# Editing a minibinder against a Mediterraneibacter DUF4352 protein

The starting design is an 86-residue minibinder that lies along a strand of its target, a DUF4352 domain-containing protein from Mediterraneibacter. All structures and binding outcomes here are computed rather than measured.

Target: MEIYENSGIDTSKVNYDTKIIEVSVCLKNTTEEEKEVPITYLSLETTGVGTAISQELLMGNSEHYGSMVEKLEPGEEKVVTYPYEICSIWFHKKDWKNIEMRSFWMTFASYPDKIVLYL

Starting design: SPAVLDLDGGSVEILAAMLKIPGGGVSAIIYAVIFESDKFASDEEVMEFAKEVLRREAPELSEREFELALRRVRRNLRFYRRLRRR

In silico complex, binder last:
């Protein structure tokens, strides 16, 4: 059991930071049918770390971010923004200090073939 | 070419994407270059401007970091162009 059982002590002041990374995408439905894009298909990855869209930020800021499922009418082109949280404890301290210059990519995968978009 | 999502026998294309990392100097430089991009006749002129600003304002970047910053300028520029078209 961790020091969290001593919650009256420094455990409430954790030694980590978070950052909100935003990815904006321009989506286009190139078909003649309505299509849906569930957010579960959209992961943000970097070397050794992967994370899903932050549903809490998404739902709490719905005027700013895209939906849990984006619906696109035939031929529709839409811009959506998605939030990702990253935490300093996932990285070595030197890597976190330089996190702005780290390579990131989006992964669009739910079946055997992985589609990658480098950012 | 665009990334293509295969959704139920059809496709949704990702035509452009922009990454925004909260932070200090380099992200701010990239954003400022994009905001000023309308002053230039071509994307290549924007990229040359980006190189000049990055070399002046962030001379500490490694070669790899400089190239990453330039790729982000180009990707964000493509996204910005599409946003304005709408």
């Amino acid at each position: 059991m961790e020091i969290y059982e001593n919650s009256g002590i420094d455990t409430s002041k954790v030694n980590y930071d978070t950052k909100i990374i935003e990815v904006s995408v321009c989506l286009k439905n190139t078909t003649e049918e309505e299509k849906e894009v569930p957010i579960t298909y959209l992961s943000l990855e970097t070397t050794g770390v992967g994370t899903a869209i932050s549903q809490e930020l998404l739902m709490g800021n719905s005027e700013h971010y895209g939906s849990m499922v984006e619906k696109l009418e035939p031929g529709e082109e839409k811009v959506v923004t998605y939030p990702y949280e990253i935490c300093s404890i996932w990285f070595h301290k030197k890597d976190w200090k330089n996190i702005e210059m780290r390579s990131f990519w989006m992964t669009f995968a739910s079946y055997p073939d992985k589609i990658v978009l480098y950012l | 070419s665009p990334a293509v999502l295969d959704l139920d026998g059809g496709s949704v294309e990702i035509l452009a994407a922009m990454l925004k990392i909260p932070g200090g100097g380099v992200s701010a430089i990239i954003y400022a270059v994009i905001f000023e991009s309308d002053k230039f006749a071509s994307d290549e002129e924007v990229m040359e401007f980006a190189k000049e600003v990055l070399r002046r304002e962030a001379p500490e970047l490694s070669e790899r970091e400089f190239e990453l910053a330039l790729r982000r300028v180009r990707r964000n520029l493509r996204f910005y162009r599409r946003l304005r078209r709408r």

Binder residues 11–20 pair backbone to backbone with target residues 22–30. The binder's first and third helices meet the target loop around E100 and M101, and the third continues to target E77. Edits always name binder residues, and each step is compared with the parent, the best design so far.

## Step 1: P22W/F79N

In the computational model, does P22W/F79N tighten or loosen the complex? It loosens it.

In its loop, binder W22 gains a backbone hydrogen bond with target I20 and reaches M1, I3 and E22. On the third helix, however, N79 gives up phenylalanine's packing against target S24, V25 and V79. That loss may outweigh the gains. The parent stays.

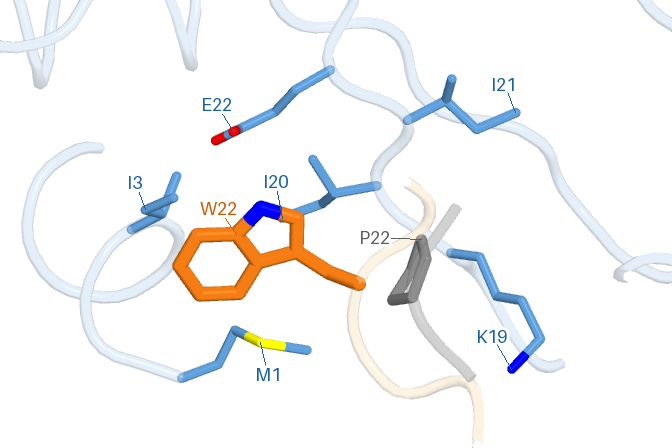
P22W beside target M1, I20 and E22, with the old side chain gray, the new one orange and target residues blue. These views use one predicted model apiece and draw its polar contacts as dashes; the text counts only contacts that most of the models share.

## Step 2: P2E/L15P/P22L

Which direction does predicted binding move with P2E/L15P/P22L? Sharply upward.

Binder L22 packs against target M1, I20 and E22 and bonds to the I20 backbone, plausibly because leucine has the amide hydrogen proline lacks. Binder P15 loses its backbone bond to target C26 but still rests on C26 and K28, while E2 only grazes the target. Binder A3 and A17 gain contact with target L117. The credit cannot be divided, and all three edits enter the new parent.

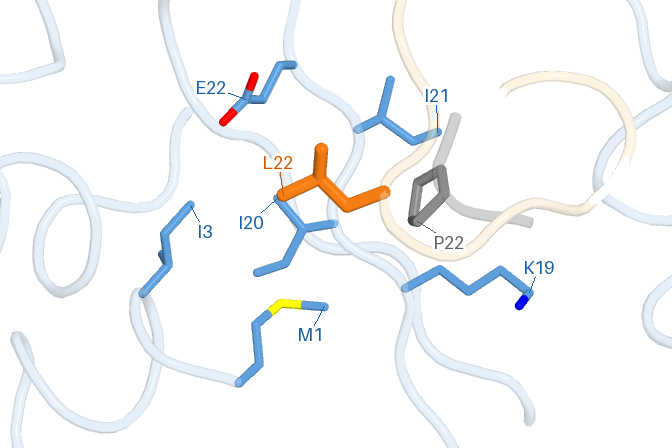
P22L near target M1, I20 and E22.

## Step 3: P15E/A17R/L19H/L68F

Is P15E/A17R/L19H/L68F positive, negative or null for predicted affinity? Strongly negative, most likely.

No reliable docking emerges, so only the old contacts offer clues. On the third strand, binder A17 meets target V25 and L117, and L19 meets I21, F104 and L119. These greasy surroundings probably suit arginine and histidine poorly, though the other edits may contribute. The parent stays.

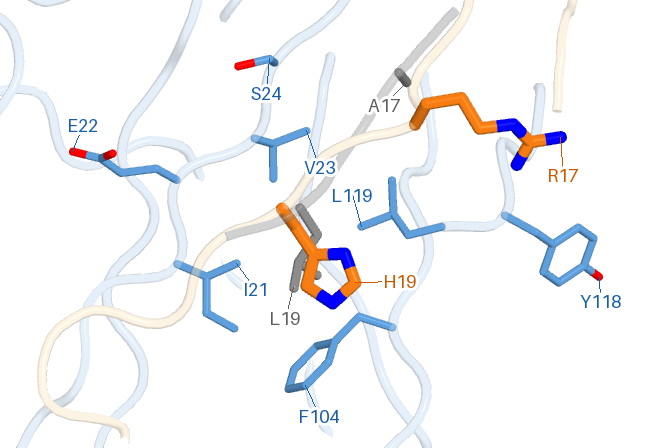
L19H and A17R near target I21, V23, F104 and L119.

## Step 4: E13W/I21Q/R75A/L83I

Does the model sort E13W/I21Q/R75A/L83I as a stronger binder, a weaker binder or no change? A much weaker binder.

The placement is too uncertain to read. In the parent, binder E13 pairs with target K28, I21 touches E100, R75 bonds to the Y118 backbone and L83 touches V79. Alanine cannot supply arginine's bond, but no single cause is established. The parent stays.

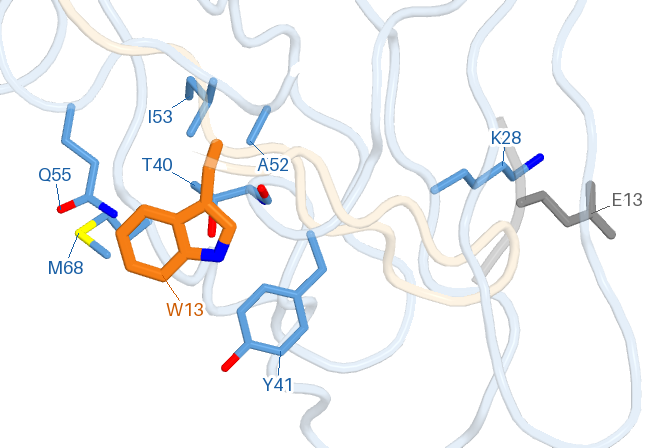
E13W laid onto the parent's pose, with target K28, Y41 and I53 among the residues drawn.

## Step 5: L5N/E13V/K20Q

Does L5N/E13V/K20Q tighten or loosen the modelled complex? It loosens it greatly.

Binder V13 and Q20 keep their backbone pairing. On the first strand, N5 abandons leucine's packing against target F108 and I115, and neighbouring contacts with target L117 and V37 disappear. A polar residue on this hydrophobic patch is the likeliest cause. The parent stays.

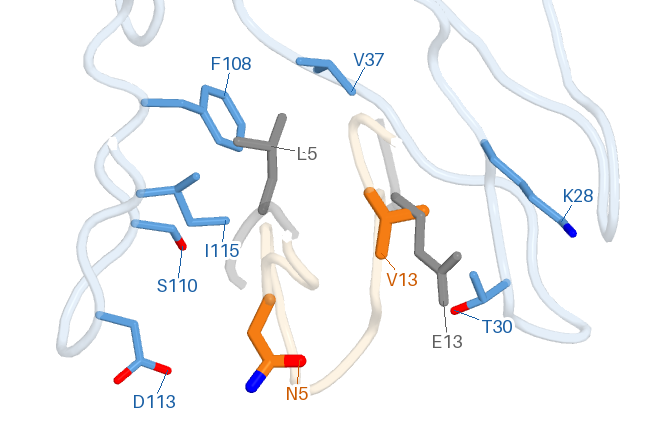
E13V and L5N with target K28, T30, F108 and I115.

## Step 6: A3Y/V12Q/A69L

Where does A3Y/V12Q/A69L send predicted binding? Far downward.

Binder V12, on the second strand, nestles among target L27, K35, V37 and L72, whereas polar Q12 merely brushes I115. Binder Y3 loses target L117, and although L69 gains packing on M101, the whole binder shifts. The site at position 12 seems to prefer a compact hydrophobe. The parent stays.

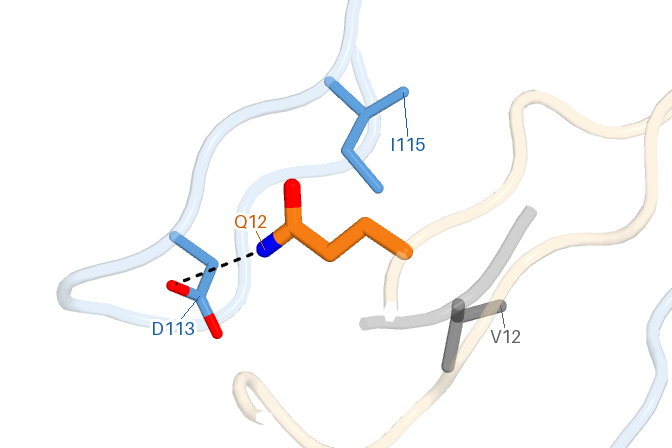
V12Q near target D113 and I115, with the old binder laid onto the new pose.

## Step 7: A3R/V4M/V26L/R72V

How does A3R/V4M/V26L/R72V rate for predicted affinity? Strongly negative, most likely.

Binder L26 keeps valine's contacts, while R3 and M4 make little or none. The conspicuous loss is on the third helix, where binder R72 donates hydrogen bonds to the backbone of target E100 and R102. Valine can neither reach nor bond there, which may explain much of the drop. The parent stays.

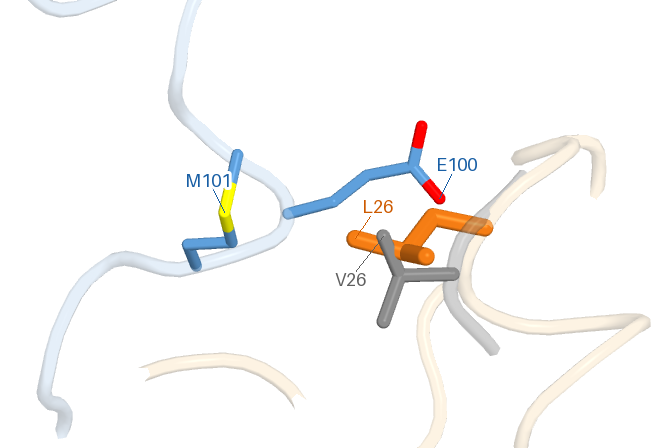
V26L beside target E100 and M101.

## Step 8: E2P/P15L/A16K/L68V

Stronger, weaker or unchanged: what is expected of E2P/P15L/A16K/L68V? A much weaker binder.

The model finds no convincing arrangement. Two edits restore starting residues, while A16K puts a long, charged chain where the binder's loop bonds to target C26, and L68V shortens a contact with target M101. Crowding at position 16 is possible but unproven. The parent stays.

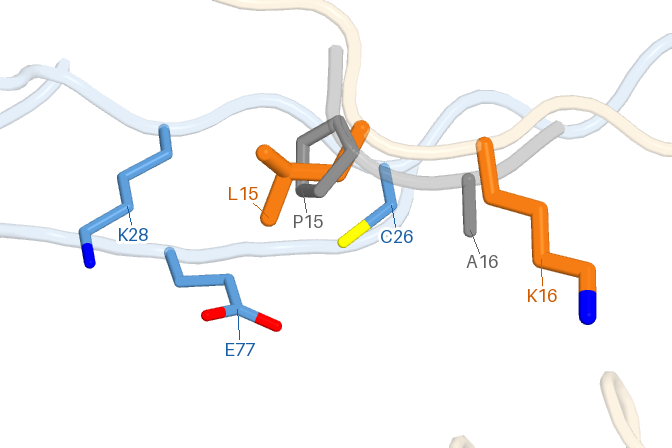
P15L and A16K near target C26, K28 and E77.

## Step 9: E65Q/R82Y

In the model, does E65Q/R82Y tighten or loosen the complex? It tightens it.

Both edits lie on the third helix. Binder Q65 keeps glutamate's contacts with target N98 and M101. Binder R82 forms a salt bridge with target E77 but sits near the positive K28. Y82 instead packs on C26 and E77 and hydrogen-bonds to E77, plausibly keeping the attachment without the repulsion. Both edits enter the new parent.

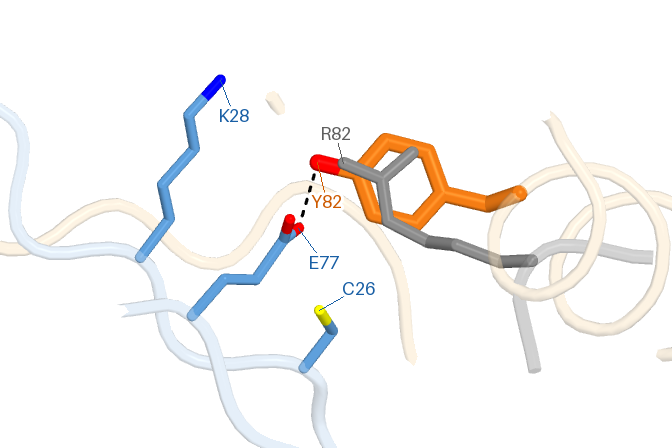
R82Y beside target C26, K28 and E77.

## Step 10: E13S/S27R/L61F/R85F

Which way does computed binding move with E13S/S27R/L61F/R85F? Steeply downward.

Binder S13 still pairs with target K28 but no longer packs on T30. On the first helix, R27 loses the bond that serine's backbone makes to target E100. Binder F61 retains target M101, and position 85 remains unengaged. Either loss could matter. The parent stays.

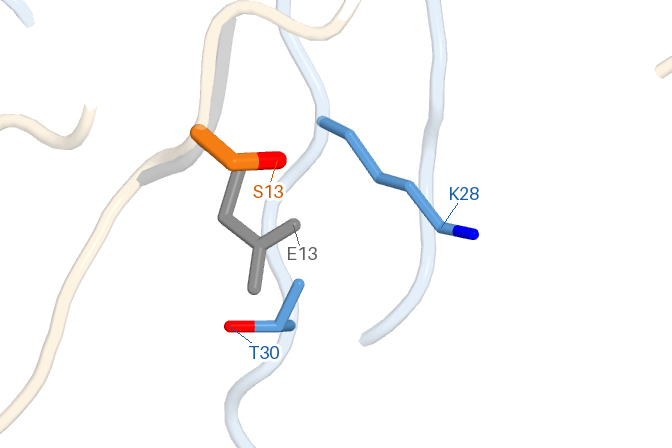
E13S beside target K28 and T30.

## Step 11: L19Y/F79N

Is L19Y/F79N expected to be positive, negative or null for affinity? Negative, most likely.

Binder Y19 keeps leucine's hydrophobic partners and adds target V23, while N79 again loses target S24 and V25. Both steps containing F79N fare worse despite added contacts elsewhere, which suggests that the phenylalanine matters. The parent stays.

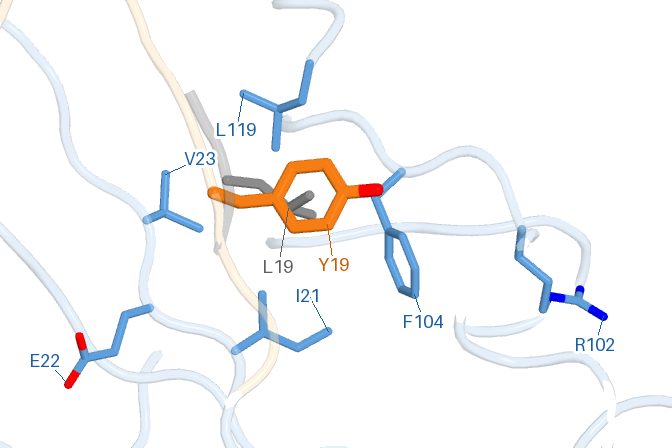
L19Y among target I21, V23, F104 and L119.

## Step 12: L7E/E13K/K20D/R75D

In which bin does the model put L7E/E13K/K20D/R75D: stronger, weaker or no change? Much weaker.

The binder shifts, and its E7 trades target K35 and V37 for T31. Binder K13 and D20 lose their strand pairing, and D75 loses target Y118 and L119. Aspartate favors strands poorly and cannot donate arginine's hydrogen bond, but the damage is too widespread to assign. The parent stays.

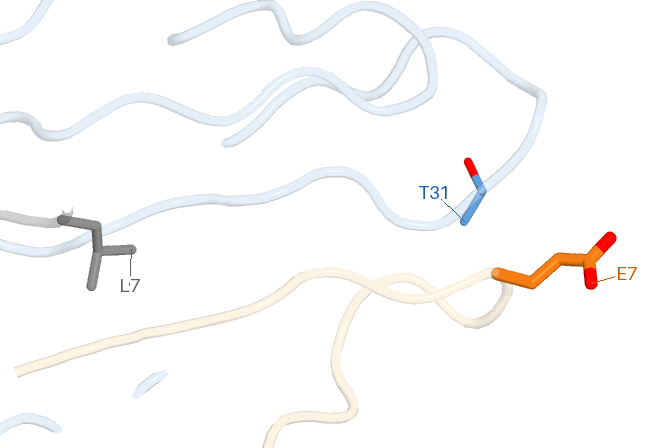
L7E near target T31, with the old binder laid onto the new pose.

## Step 13: A41P/L68R

Does A41P/L68R tighten or loosen the predicted complex? Neither; it is about unchanged.

Binder position 41 lies in a loop with no lasting target contact. On the third helix, R68 still packs on target M101 and adds a hydrogen bond to S103. Small losses elsewhere may offset this gain. The parent stays.

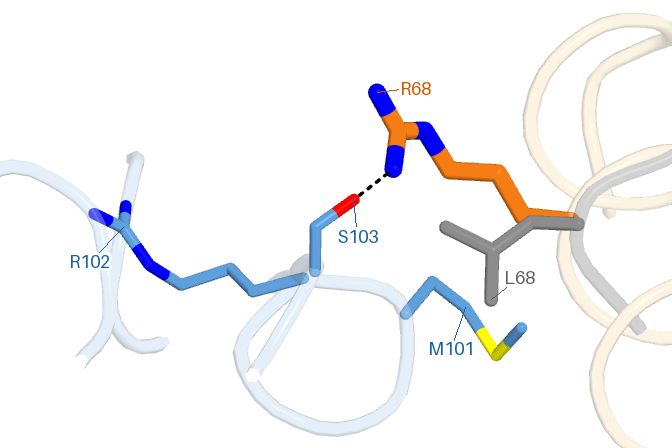
L68R beside target M101, R102 and S103.

## Step 14: M47I/F49Y

Which direction does modelled binding take with M47I/F49Y? Neither; it stays roughly flat.

Both positions belong to the binder's second helix and engage the target neither before nor after. Conservative swaps outside the interface would be expected to do little. The parent stays.

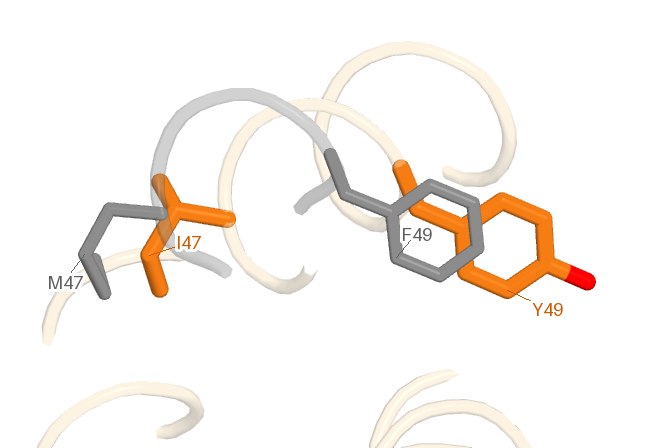
M47I and F49Y, with no target residue close enough to be drawn.

## Step 15: F49Y/L68R/R78E/R85S

For predicted affinity, is F49Y/L68R/R78E/R85S positive, negative or null? Positive, most likely.

Binder R68 packs on target M101 and now bonds to its backbone, and S27 gains a bond to target E100. The other edited positions make no lasting contact. Since L68R and F49Y each appeared in a neutral step, removing two arginines may help indirectly, though the contacts do not settle this. All four edits enter the new parent.

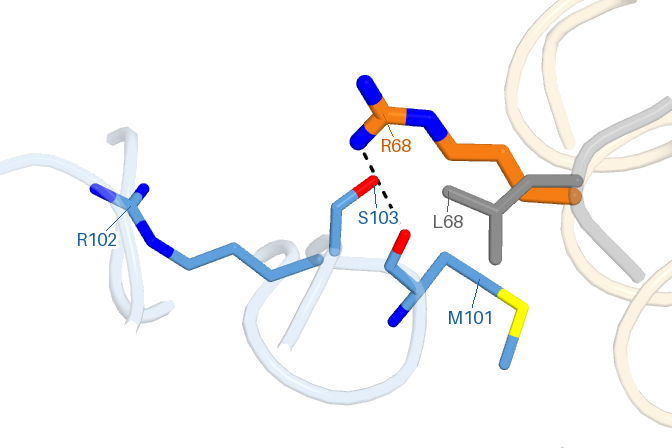
L68R near target M101, R102 and S103.

## Step 16: A16G/L22R/R68A/R72E

Is A16G/L22R/R68A/R72E computed to be stronger, weaker or no different? Much weaker.

Binder G16 keeps its backbone bond, and R22 adds a salt bridge with target E22. However, A68 and E72 lose the arginines' bonds to the backbone of target residues 100–102. Those losses probably dominate, consistent with the drop accompanying R72V. The parent stays.

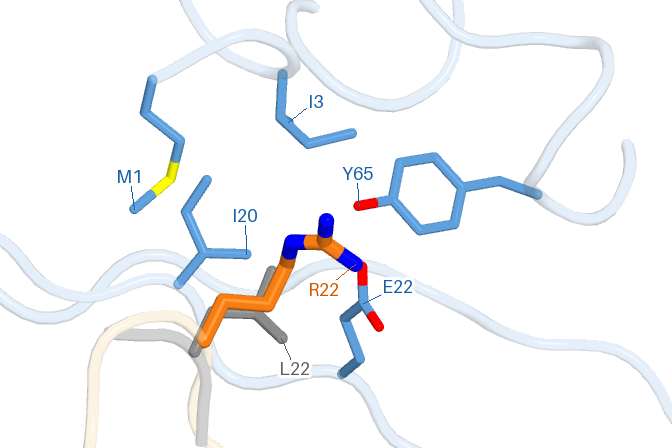
L22R among target M1, I3, I20 and E22.

## What the target wants

The best design comes from step 15 and carries P2E/L15P/P22L/F49Y/E65Q/L68R/R78E/R82Y/R85S. It has a confidently modelled interface and is predicted to bind far better than the start.

Final design: SEAVLDLDGGSVEIPAAMLKILGGGVSAIIYAVIFESDKFASDEEVMEYAKEVLRREAPELSERQFERALRRVRRNLEFYRYLRSR

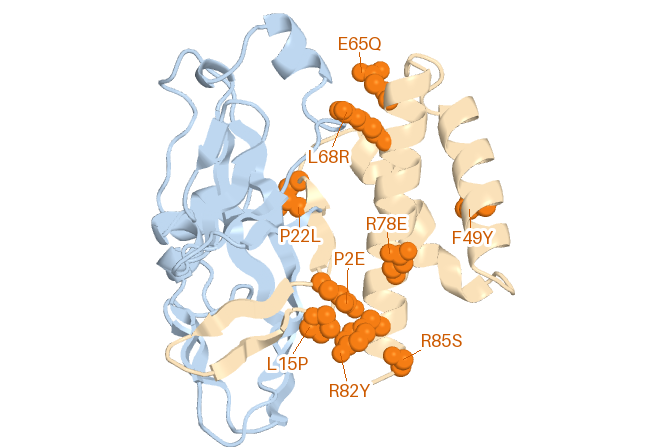
The final complex, with the target pale blue, the binder pale orange and side chains that differ from the start as orange spheres.

The predictions favor continuous backbone pairing between binder residues 13–22 and target residues 20–28, supported by hydrophobic side chains. These are binder L5 on target F108, L7 and V12 around V37, I14 and a small A17 against V25 and L117, and L19 beside F104 and L119. The favored loop residues are proline at binder position 15 and leucine at 22.

On the binder's third helix, the predictions favor arginines at 72 and 75, and possibly 68, to bond with target backbone. They also favor phenylalanine at 79 over target S24 and V25, and tyrosine at 82 beside target E77. Designs fare worse in the model when they put polar residues at the hydrophobic anchors, replace binder E13, or remove R72, R75 or F79, although every such change is tested alongside others.